The target is an IclR family transcriptional regulator from Loigolactobacillus bifermentans.

Target sequence: MLTMPNTLVKGLQILDWLQQRPSATLTEISTALHYNKTTTYRLLDTLIGLNKVQKNQRQYAVVRLDLPQLNWLAVTVTQQLVQQFHVTAYVGVRQQANVVITQVIPTASDPMAYRKLGKTVPFYESALGKAIVANLPAPDQALCLQQLHPTARTKFTLNDRQALIQNLALINAQGYALDDEESTLGLRCLAVPLQLPAQVQAALAISGNFNQLPRRQFKQLAQALQACRDTLAVQWG

Starting nanobody, numbered sequentially along the chain: QVQLVETGGGLVQPGGSLRLSCTASGFNFDSGFMTWYRQAPGKQRELVAVINLATNKGNYTDSVRGRFTISRDNTKNMVYLQMNSLKPEDTAVYYCNVLANLSWGQGTQVTVSS

Folding the sequences together gives this model.
């Protein structure tokens, strides 16, 4: 039976081998798989560019979404946001051009918000998704923008490419995303991207009606979200 | 309404130590987080350390890890920041707070200078 090893096969074998351990050096990978160091380095560099492998000093590791760790650490800050501001709090994780809602802590006035748990939404329909995508490198943003649909959820949905590009630039400059009735009339959401060392592409958000999220408080509420983001970052590390 | 009082700041030589204290009232110390921030002149306030009140575990930014220790007294509503191996770049006004609380105390000045 003929096998024909190629660059893809070698790259996948590096990933499979690395998944069985916390990390490894270039030499350890090269020796274990019997690839010369130049080939191993090129493959690792490609895998880093594809966000499949990460490097810390001389150690390479598979990029993993540690959803249980994220949700466990996040629950105390999301609960505190809900109790302090009487808003619903969310965590979302990027899945290609979408966001998956992985945690919901409802405010008492919106107990049905828990039904959003596990929902996948296009990035442009949520403050969570816009916060994540606004902080991606330009090529990755371009890939997400190819997922635009002509149908809007509300009359305020930003499903036009030019309008969305301008909004992502604003989000990057100001440090938070706003969904002002773009997913649901009468609902506002604020979100900030999470800064996590494992290249976990995630965001933290709060939602509420106009009384819960008045425009005069957006900057202060964003600062509260950013404080929670910073706390999660130090807890993760 | 949360009331925050920071004490323990002062002038110290590089390599020296200080212990800051934070008294917080109007806050339930059973769970949540207490934080220490600092603000150098012309700079934004930045997180320094955080303590999980349910577990008493402290966590730190990289610039202070290994030098600073956050702790609390379980029998009192007090949080401490032990600062060792102080450097001139640690010079700032230090603030404690409850996580996400928008009101701040007066802070306490730390000056590290030879």
């Amino acid at each position: 039976m003929l096998t024909m090893p190629n660059t893809l096969v070698k790259g996948l074998q590096i990933l499979d081998w690395l998944q069985q351990r916390p990390s490894a050096t270039l030499t350890e990978i090269s020796t274990a798989l019997h690839y010369n160091k130049t080939t191993t380095y090129r493959l690792l560099d490609t895998l880093i560019g594809l966000n499949k492998v990460q490097k810390n000093q001389r150690q390479y590791a598979v990029v993993r979404l540690d959803l249980p760790q994220l949700n466990w650490l996040a629950v105390t800050v999301t609960q505190q946001l809900v109790q302090q501001f009487h808003v619903t709090a969310y965590v979302g994780v990027r899945q290609q051009a979408n966001v998956v809602i992985t945690q919901v802590i409802p405010t008492a006035s919106d107990p049905m918000a828990y039904r959003k748990l596990g929902k996948t939404v296009p990035f442009y329909e949520s403050a969570l998704g816009k916060a994540i995508v606004a902080n991606l490198p330009a090529p990755d943003q371009a890939l997400c923008l190819q997922q635009l649909h002509p149908t809007a959820r509300t009359k305020f949905t930003l499903n036009d490419r030019q309008a969305l590009i301008q909004n992502l630039a604003l989000i990057n400059a100001q440090g938070y995303a706003l969904d002002d009735e773009e997913s649901t009339l009468g609902l506002r959401c604020l979100a900030v991207p999470l800064q996590l060392p494992a290249q976990v592409q995630a965001a933290l958000a709060i939602s509420g009606n106009f009384n819960q999220l008045p425009r005069r408080q957006f900057k202060q509420l964003a600062q509260a979200l950013q404080a929670c983001r910073d706390t999660l970052a130090v807890q993760w590390g | 309404q949360v009331q925050l009082v920071e004490t323990g700041g002062g002038l110290v030589q590089p390599g020296g130590s200080l212990r800051l204290s934070c008294t917080a009232s109007g806050f339930n110390f059973d769970s949540g987080f207490m934080t220490w921030y600092r603000q150098a002149p012309g700079k934004q306030r930045e997180l320094v350390a955080v303590i999980n009140l349910a577990t008493n575990k402290g966590n730190y930014t990289d610039s202070v890890r290994g030098r600073f220790t956050i702790s609390r007294d379980n029998t009192k509503n007090m949080v401490y920041l032990q600062m060792n191996s102080l450097k001139p770049e640690d010079t700032a006004v230090y603030y404690c707070n409850v996580l996400a609380n928008l009101s701040w105390g007066q802070g306490t000045q730390v000056t590290v200078s030879s």

All structures and effects on binding described here are computed, so they are plausible estimates and not measurements.

Q: The starting nanobody is the first parent sequence. How does it respond to N59S+L99I, in CDR2 and CDR3 respectively?

A: The design ranks better. Like the asparagine before it, the binder's Ser59 lies against target Val234 and Gln235, and it adds a hydrogen bond to Gln235, which binder Val50 now also touches. Ile99 keeps the leucine's contacts with target Gln80, Ala227, Cys228 and Thr231, but loses Val77 and a backbone hydrogen bond to Gln80. This comparison cannot divide the credit between the mutations. Both are carried into the new parent sequence.

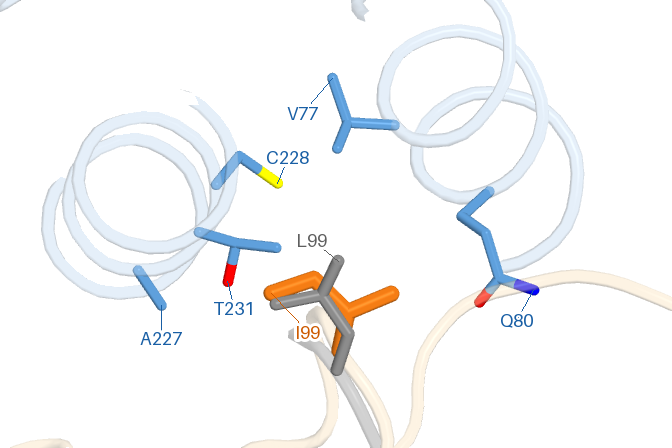
L99I beside target Val77, Gln80, Ala227, Cys228 and Thr231, with the old side chain in gray, the new one in orange and target residues in blue. In every panel, a dashed line is a polar contact in that particular model; the text goes by what most predictions agree on, which may be fewer bonds.

Q: What happens when V50K puts a lysine into CDR2?

A: The design is predicted to bind far more weakly. The binder's Val50 rests against target Thr231, Val234 and Gln235, whereas the lysine variant cannot be placed reliably on the target. A long, charged side chain probably fits badly where a compact valine meets a partly nonpolar helix face. Val50 stays.

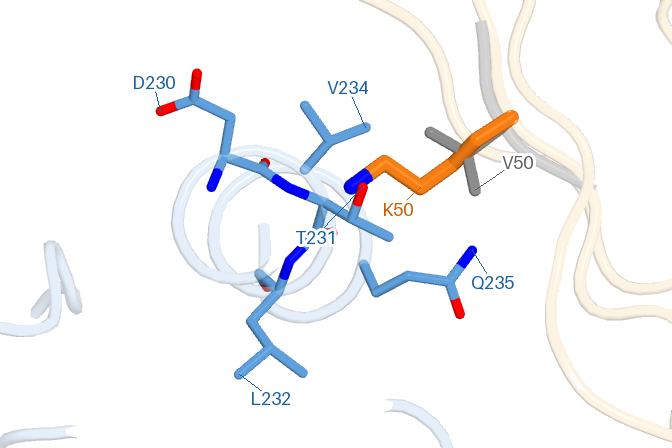
V50K laid onto the parent's pose, near target Asp230, Thr231, Val234 and Gln235.

Q: How does S59N fare, restoring the CDR2 asparagine while keeping Ile99?

A: It ranks worse than the parent sequence. The binder's Ser59 touches target Val234 and hydrogen bonds to Gln235, but with asparagine the binding mode becomes uncertain. This isolates one of the first two mutations and shows that serine is preferred when Ile99 is present, perhaps because its short side chain fits more easily against the helix. Ser59 is retained.

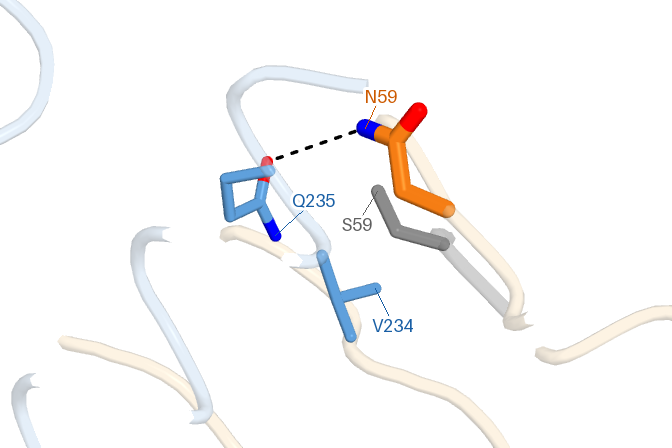
S59N next to target Val234 and Gln235.

Q: What if the same reversal is paired with a CDR1 mutation, as F29L+S59N?

A: This is a much poorer predicted binder. The serine that meets target Val234 and Gln235 is gone again, and no dependable complex emerges. The binder's Phe29 has no consistent contact with the target, so contacts do not explain why the drop exceeds that of S59N alone. Phenylalanine here often supports CDR1 from within the nanobody, and leucine may do so less well. Neither mutation is kept.

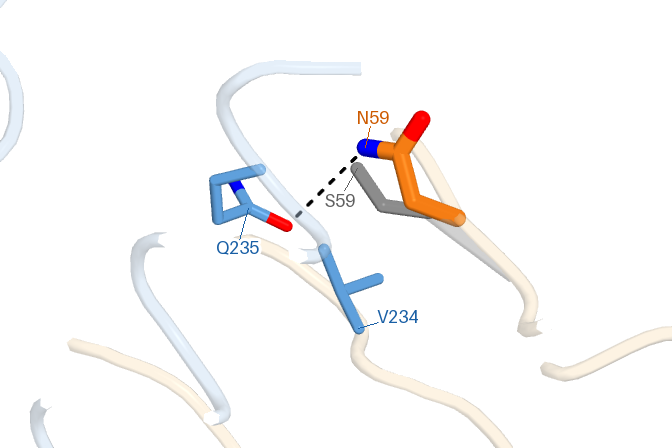
S59N, from the F29L+S59N design, with target Val234 and Gln235.

Q: What does F33W do, exchanging one aromatic side chain for another in CDR1?

A: The modelled interface deteriorates sharply. The binder's Phe33 spans two stretches of target helix, touching Thr76 and Val77 on one and Thr231 and Gln235 on the other. With tryptophan, the nanobody finds no well-defined position. The likely reason is that the double ring needs more room than this site offers. The parent sequence is unchanged.

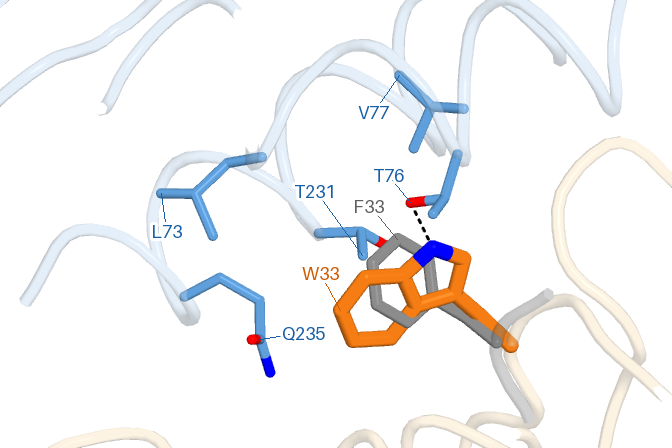
F33W among target Leu73, Thr76, Val77, Thr231 and Gln235.

Q: Back in CDR2, what is the effect of V50I?

A: The design ranks far worse. Isoleucine is nonpolar and branched like valine, with just one more carbon, yet the valine's fit against target Thr231, Val234 and Gln235 gives way to an uncertain placement. Charge alone therefore cannot account for the results at binder position 50. Lysine and isoleucine are both larger than valine, which suggests a tight limit on space. Val50 remains.

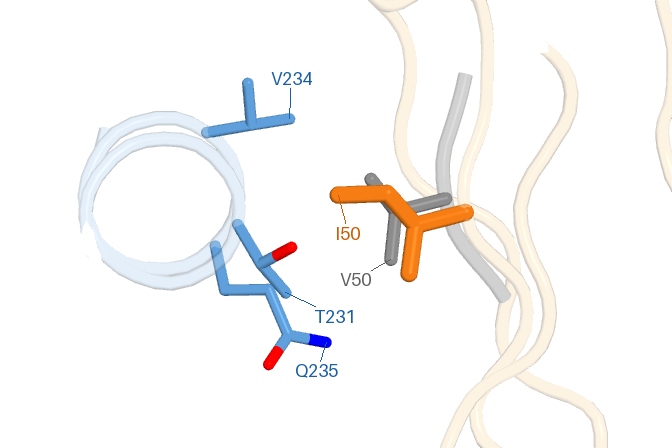
V50I with target Thr231, Val234 and Gln235.

Q: How does the design respond to L102R in CDR3?

A: It is expected to bind much more weakly. The binder's Leu102 leans on target Gln220 and Ala224, while the arginine variant yields no trustworthy arrangement. Leucine can cover an alanine methyl group and the carbon stem of a glutamine. Arginine brings extra length and a charge that neither target residue can balance, which may explain the loss. Leu102 is kept.

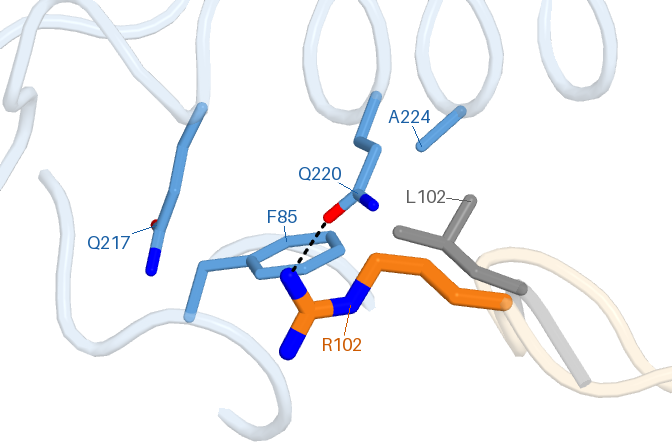
L102R near target Phe85, Gln217, Gln220 and Ala224.

Q: What comes of S31F, which places an aromatic ring in CDR1?

A: The design ranks about the same as the parent sequence. The binder's Ser31 only grazes target Gln80, whereas Phe31 lies against target Val75, Thr76 and Gln79. The added contact brings no clear benefit, possibly because this patch is at the rim of the site, where a ring would stay partly exposed to water. The mutation is not carried forward.

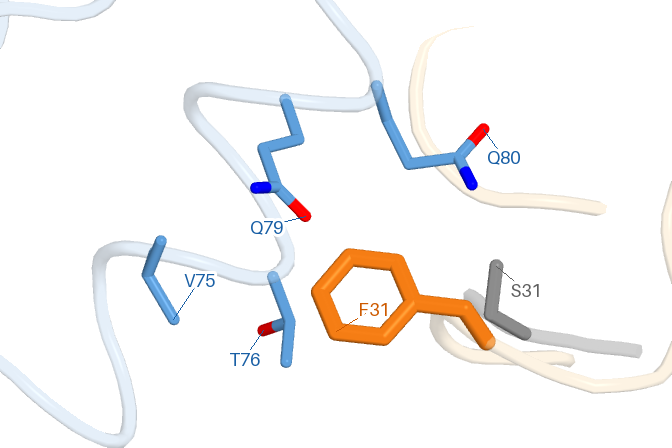
S31F alongside target Val75, Thr76, Gln79 and Gln80.

Q: What happens when S59K+L102D adds a positive charge to CDR2 and a negative one to CDR3?

A: The result is a far poorer predicted binder. The mutations replace the serine that meets target Val234 and Gln235 and the leucine that meets target Gln220 and Ala224, and the modelled complex becomes unreliable. Both patches are uncharged, so either new side chain might shed water without gaining a partner. That would agree with the L102R result, but the blame cannot be assigned to one mutation. Both are dropped.

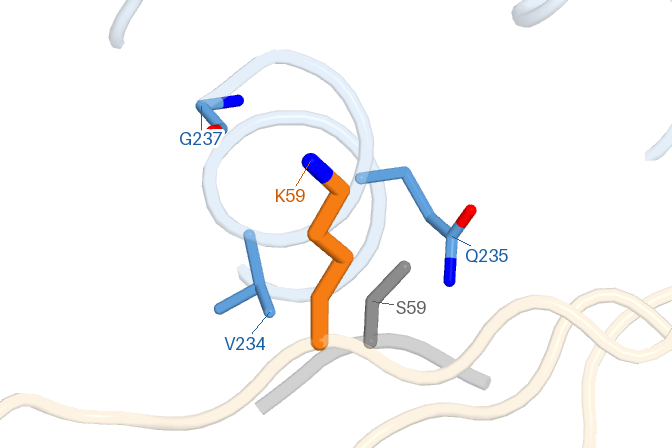
S59K, from the S59K+L102D design, with target Val234, Gln235 and Gly237.

Q: How does A100L, in the middle of CDR3, affect the design?

A: It is predicted to bind more tightly. The binder's Ala100 only brushes target Leu81, Gln84, Phe85 and Ala224. Leucine settles against all of them, reaches target Gln80 as well, and forms a backbone hydrogen bond to Gln84. It appears to fill a largely hydrophobic pocket that alanine leaves mostly empty.

The gain comes despite losses elsewhere: binder Val50 no longer touches target Gln235, Ser59 loses its hydrogen bond to that residue, and Ile99 loses contact with target Gln80. Leu100 joins the parent sequence.

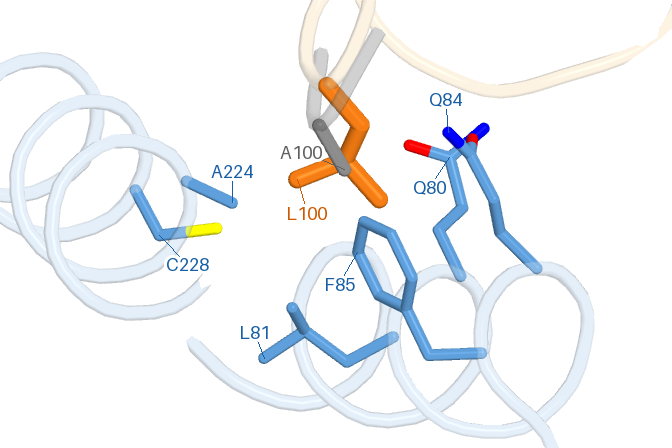
A100L among target Gln80, Leu81, Gln84, Phe85, Ala224 and Cys228.

Q: What does L100I do, swapping that CDR3 leucine for its isomer?

A: The modelled interface deteriorates greatly. The binder's Ile100 still touches target Gln84, but loses the backbone hydrogen bond and the contacts with Gln80, Leu81, Phe85 and Ala224. The two side chains have the same size and similar hydrophobicity, so shape is the probable cause. Isoleucine branches next to the backbone, while leucine branches one carbon farther out and may reach into the pocket more easily. Leu100 stays.

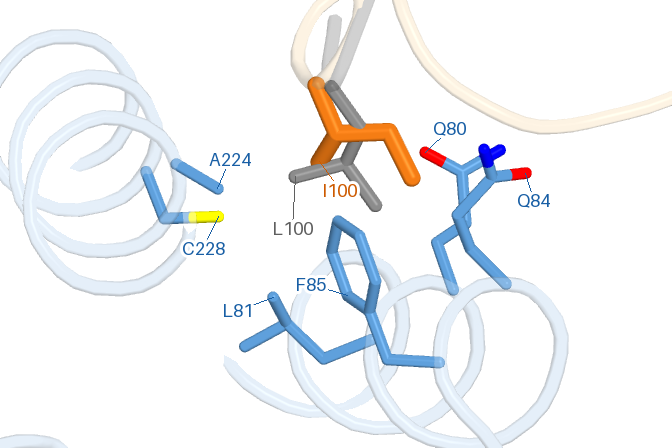
L100I with target Gln80, Leu81, Gln84, Phe85, Ala224 and Cys228.

Q: And how does L100S fare at the same position?

A: It ranks far worse than the parent sequence. The leucine's fit among target Gln80, Leu81, Gln84, Phe85 and Ala224 is replaced by a binding mode too uncertain to interpret. Serine is small and polar, and presumably cannot fill the space beside the target's leucine and phenylalanine. Taken with alanine and isoleucine, it suggests that the pocket rewards nonpolar bulk of a particular shape. Leu100 is again retained.

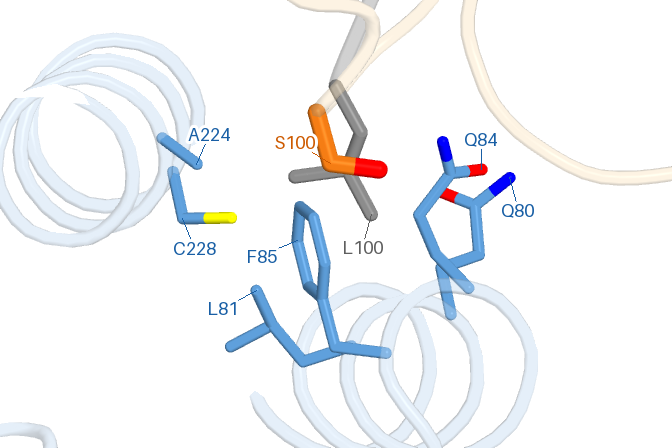
L100S with target Gln80, Leu81, Gln84, Phe85, Ala224 and Cys228.

Q: What is the effect of N52S in CDR2?

A: Predicted binding is essentially unchanged. The binder's Asn52 makes only glancing contact with target Gln235, and Ser52 has no persistent partner on the target. In this parent sequence the position seems to contribute little, so a smaller polar residue makes little difference. Asn52 is left in place.

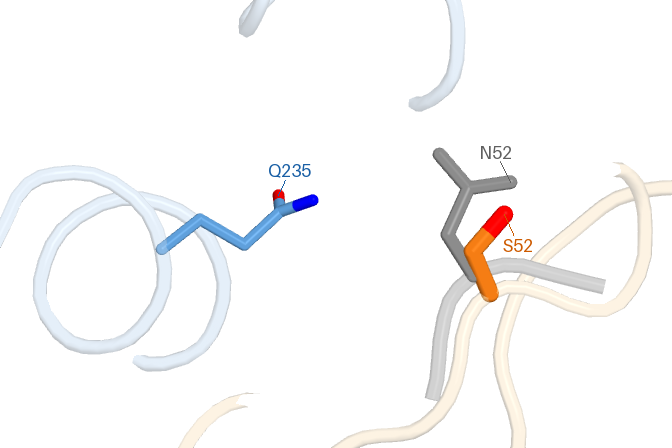
N52S near target Gln235.

Q: How does the design respond to F33L, which trades the CDR1 ring for an aliphatic side chain?

A: The modelled interface improves greatly. The binder's Leu33 keeps the phenylalanine's contacts with target Thr76, Thr231 and Gln235, and gives up Val77. Other binder residues adjust: framework Leu47 gains target Thr231, Val50 regains Gln235, and Ile99 gains contact with Ala227 while losing Thr231.

Tryptophan ranks below phenylalanine at this position and leucine above it. A reasonable inference is that the smaller nonpolar side chain lets the surrounding binder surface sit more snugly against the helices. Leu33 becomes part of the parent sequence.

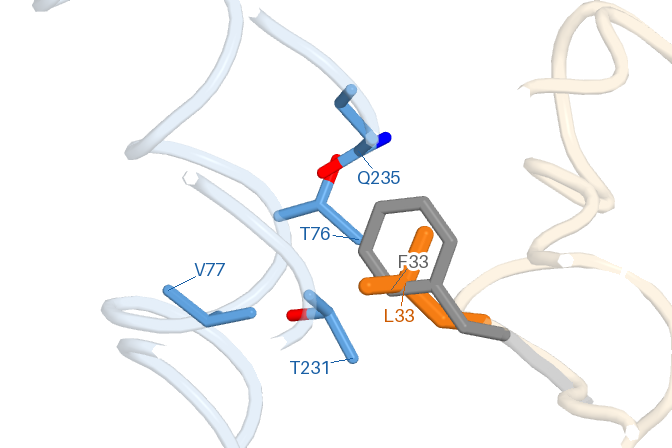
F33L among target Thr76, Val77, Thr231 and Gln235.

Q: What happens with G32E, at the neighboring CDR1 position?

A: The design is a poorer predicted binder. The binder's Gly32 only skims target Thr76 and Gln80, whereas Glu32 forms a hydrogen bond to Gln80. Binder Leu100 also gains contact with target Cys228, but Leu33 and Leu47 both lose target Thr231. The glutamate may shift the nanobody or restrict a loop that benefits from glycine's flexibility, at a cost the new hydrogen bond does not repay. Gly32 stays.

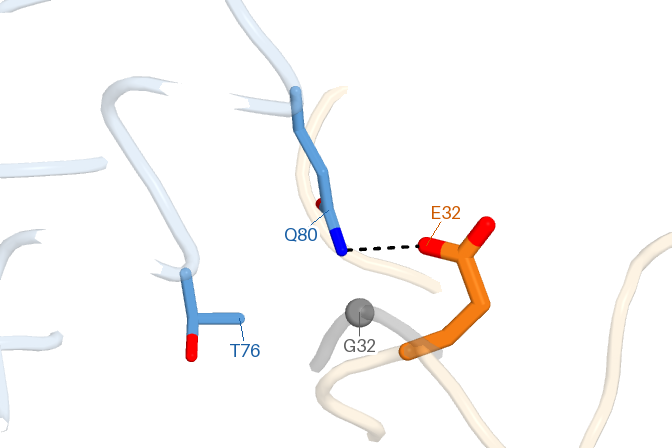
G32E beside target Thr76 and Gln80.

The best design overall carries F33L+N59S+L99I+A100L. It ranks far better than the starting nanobody, and its interface is predicted with confidence.

Final sequence: QVQLVETGGGLVQPGGSLRLSCTASGFNFDSGLMTWYRQAPGKQRELVAVINLATNKGSYTDSVRGRFTISRDNTKNMVYLQMNSLKPEDTAVYYCNVILNLSWGQGTQVTVSS

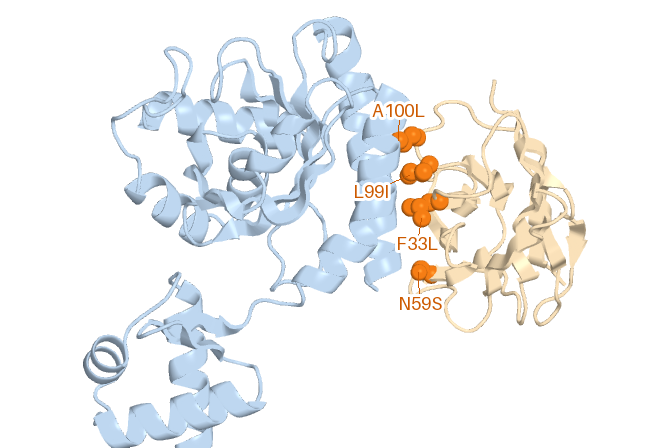
The whole final complex, with the target in pale blue, the binder in pale orange and the side chains that differ from the start as orange spheres.

Against this target, the predictions favor closely fitted, uncharged side chains on a helical surface. In CDR3, they favor leucine at binder position 100, set among target Gln80, Leu81, Gln84, Phe85 and Ala224, with a backbone hydrogen bond to Gln84. Beside it, binder Leu102 meets target Gln220, and binder Ile99 covers target Ala227 and Cys228, although the separate benefit of that isoleucine is not established.

Around target Thr231, Val234 and Gln235, the predictions favor compact residues: leucine at binder position 33, valine at 50 and serine at 59. Framework Leu47, which is never varied, extends this patch to target Asp230. Binder Asn52 hydrogen bonds to target Thr76 in the final model, though serine there ranks about the same in an earlier parent sequence.

The predictions argue against aromatic rings at binder position 33, side chains larger than valine at 50, and small residues or isoleucine at 100. They also disfavor the charges tried at 32, 50 and 102, and possibly at 59, and suggest leaving Phe29 alone. An added contact at position 31 or a new hydrogen bond at 32 brings no predicted gain, so a close fit at the center of the site appears to matter more than extra contacts at its edge.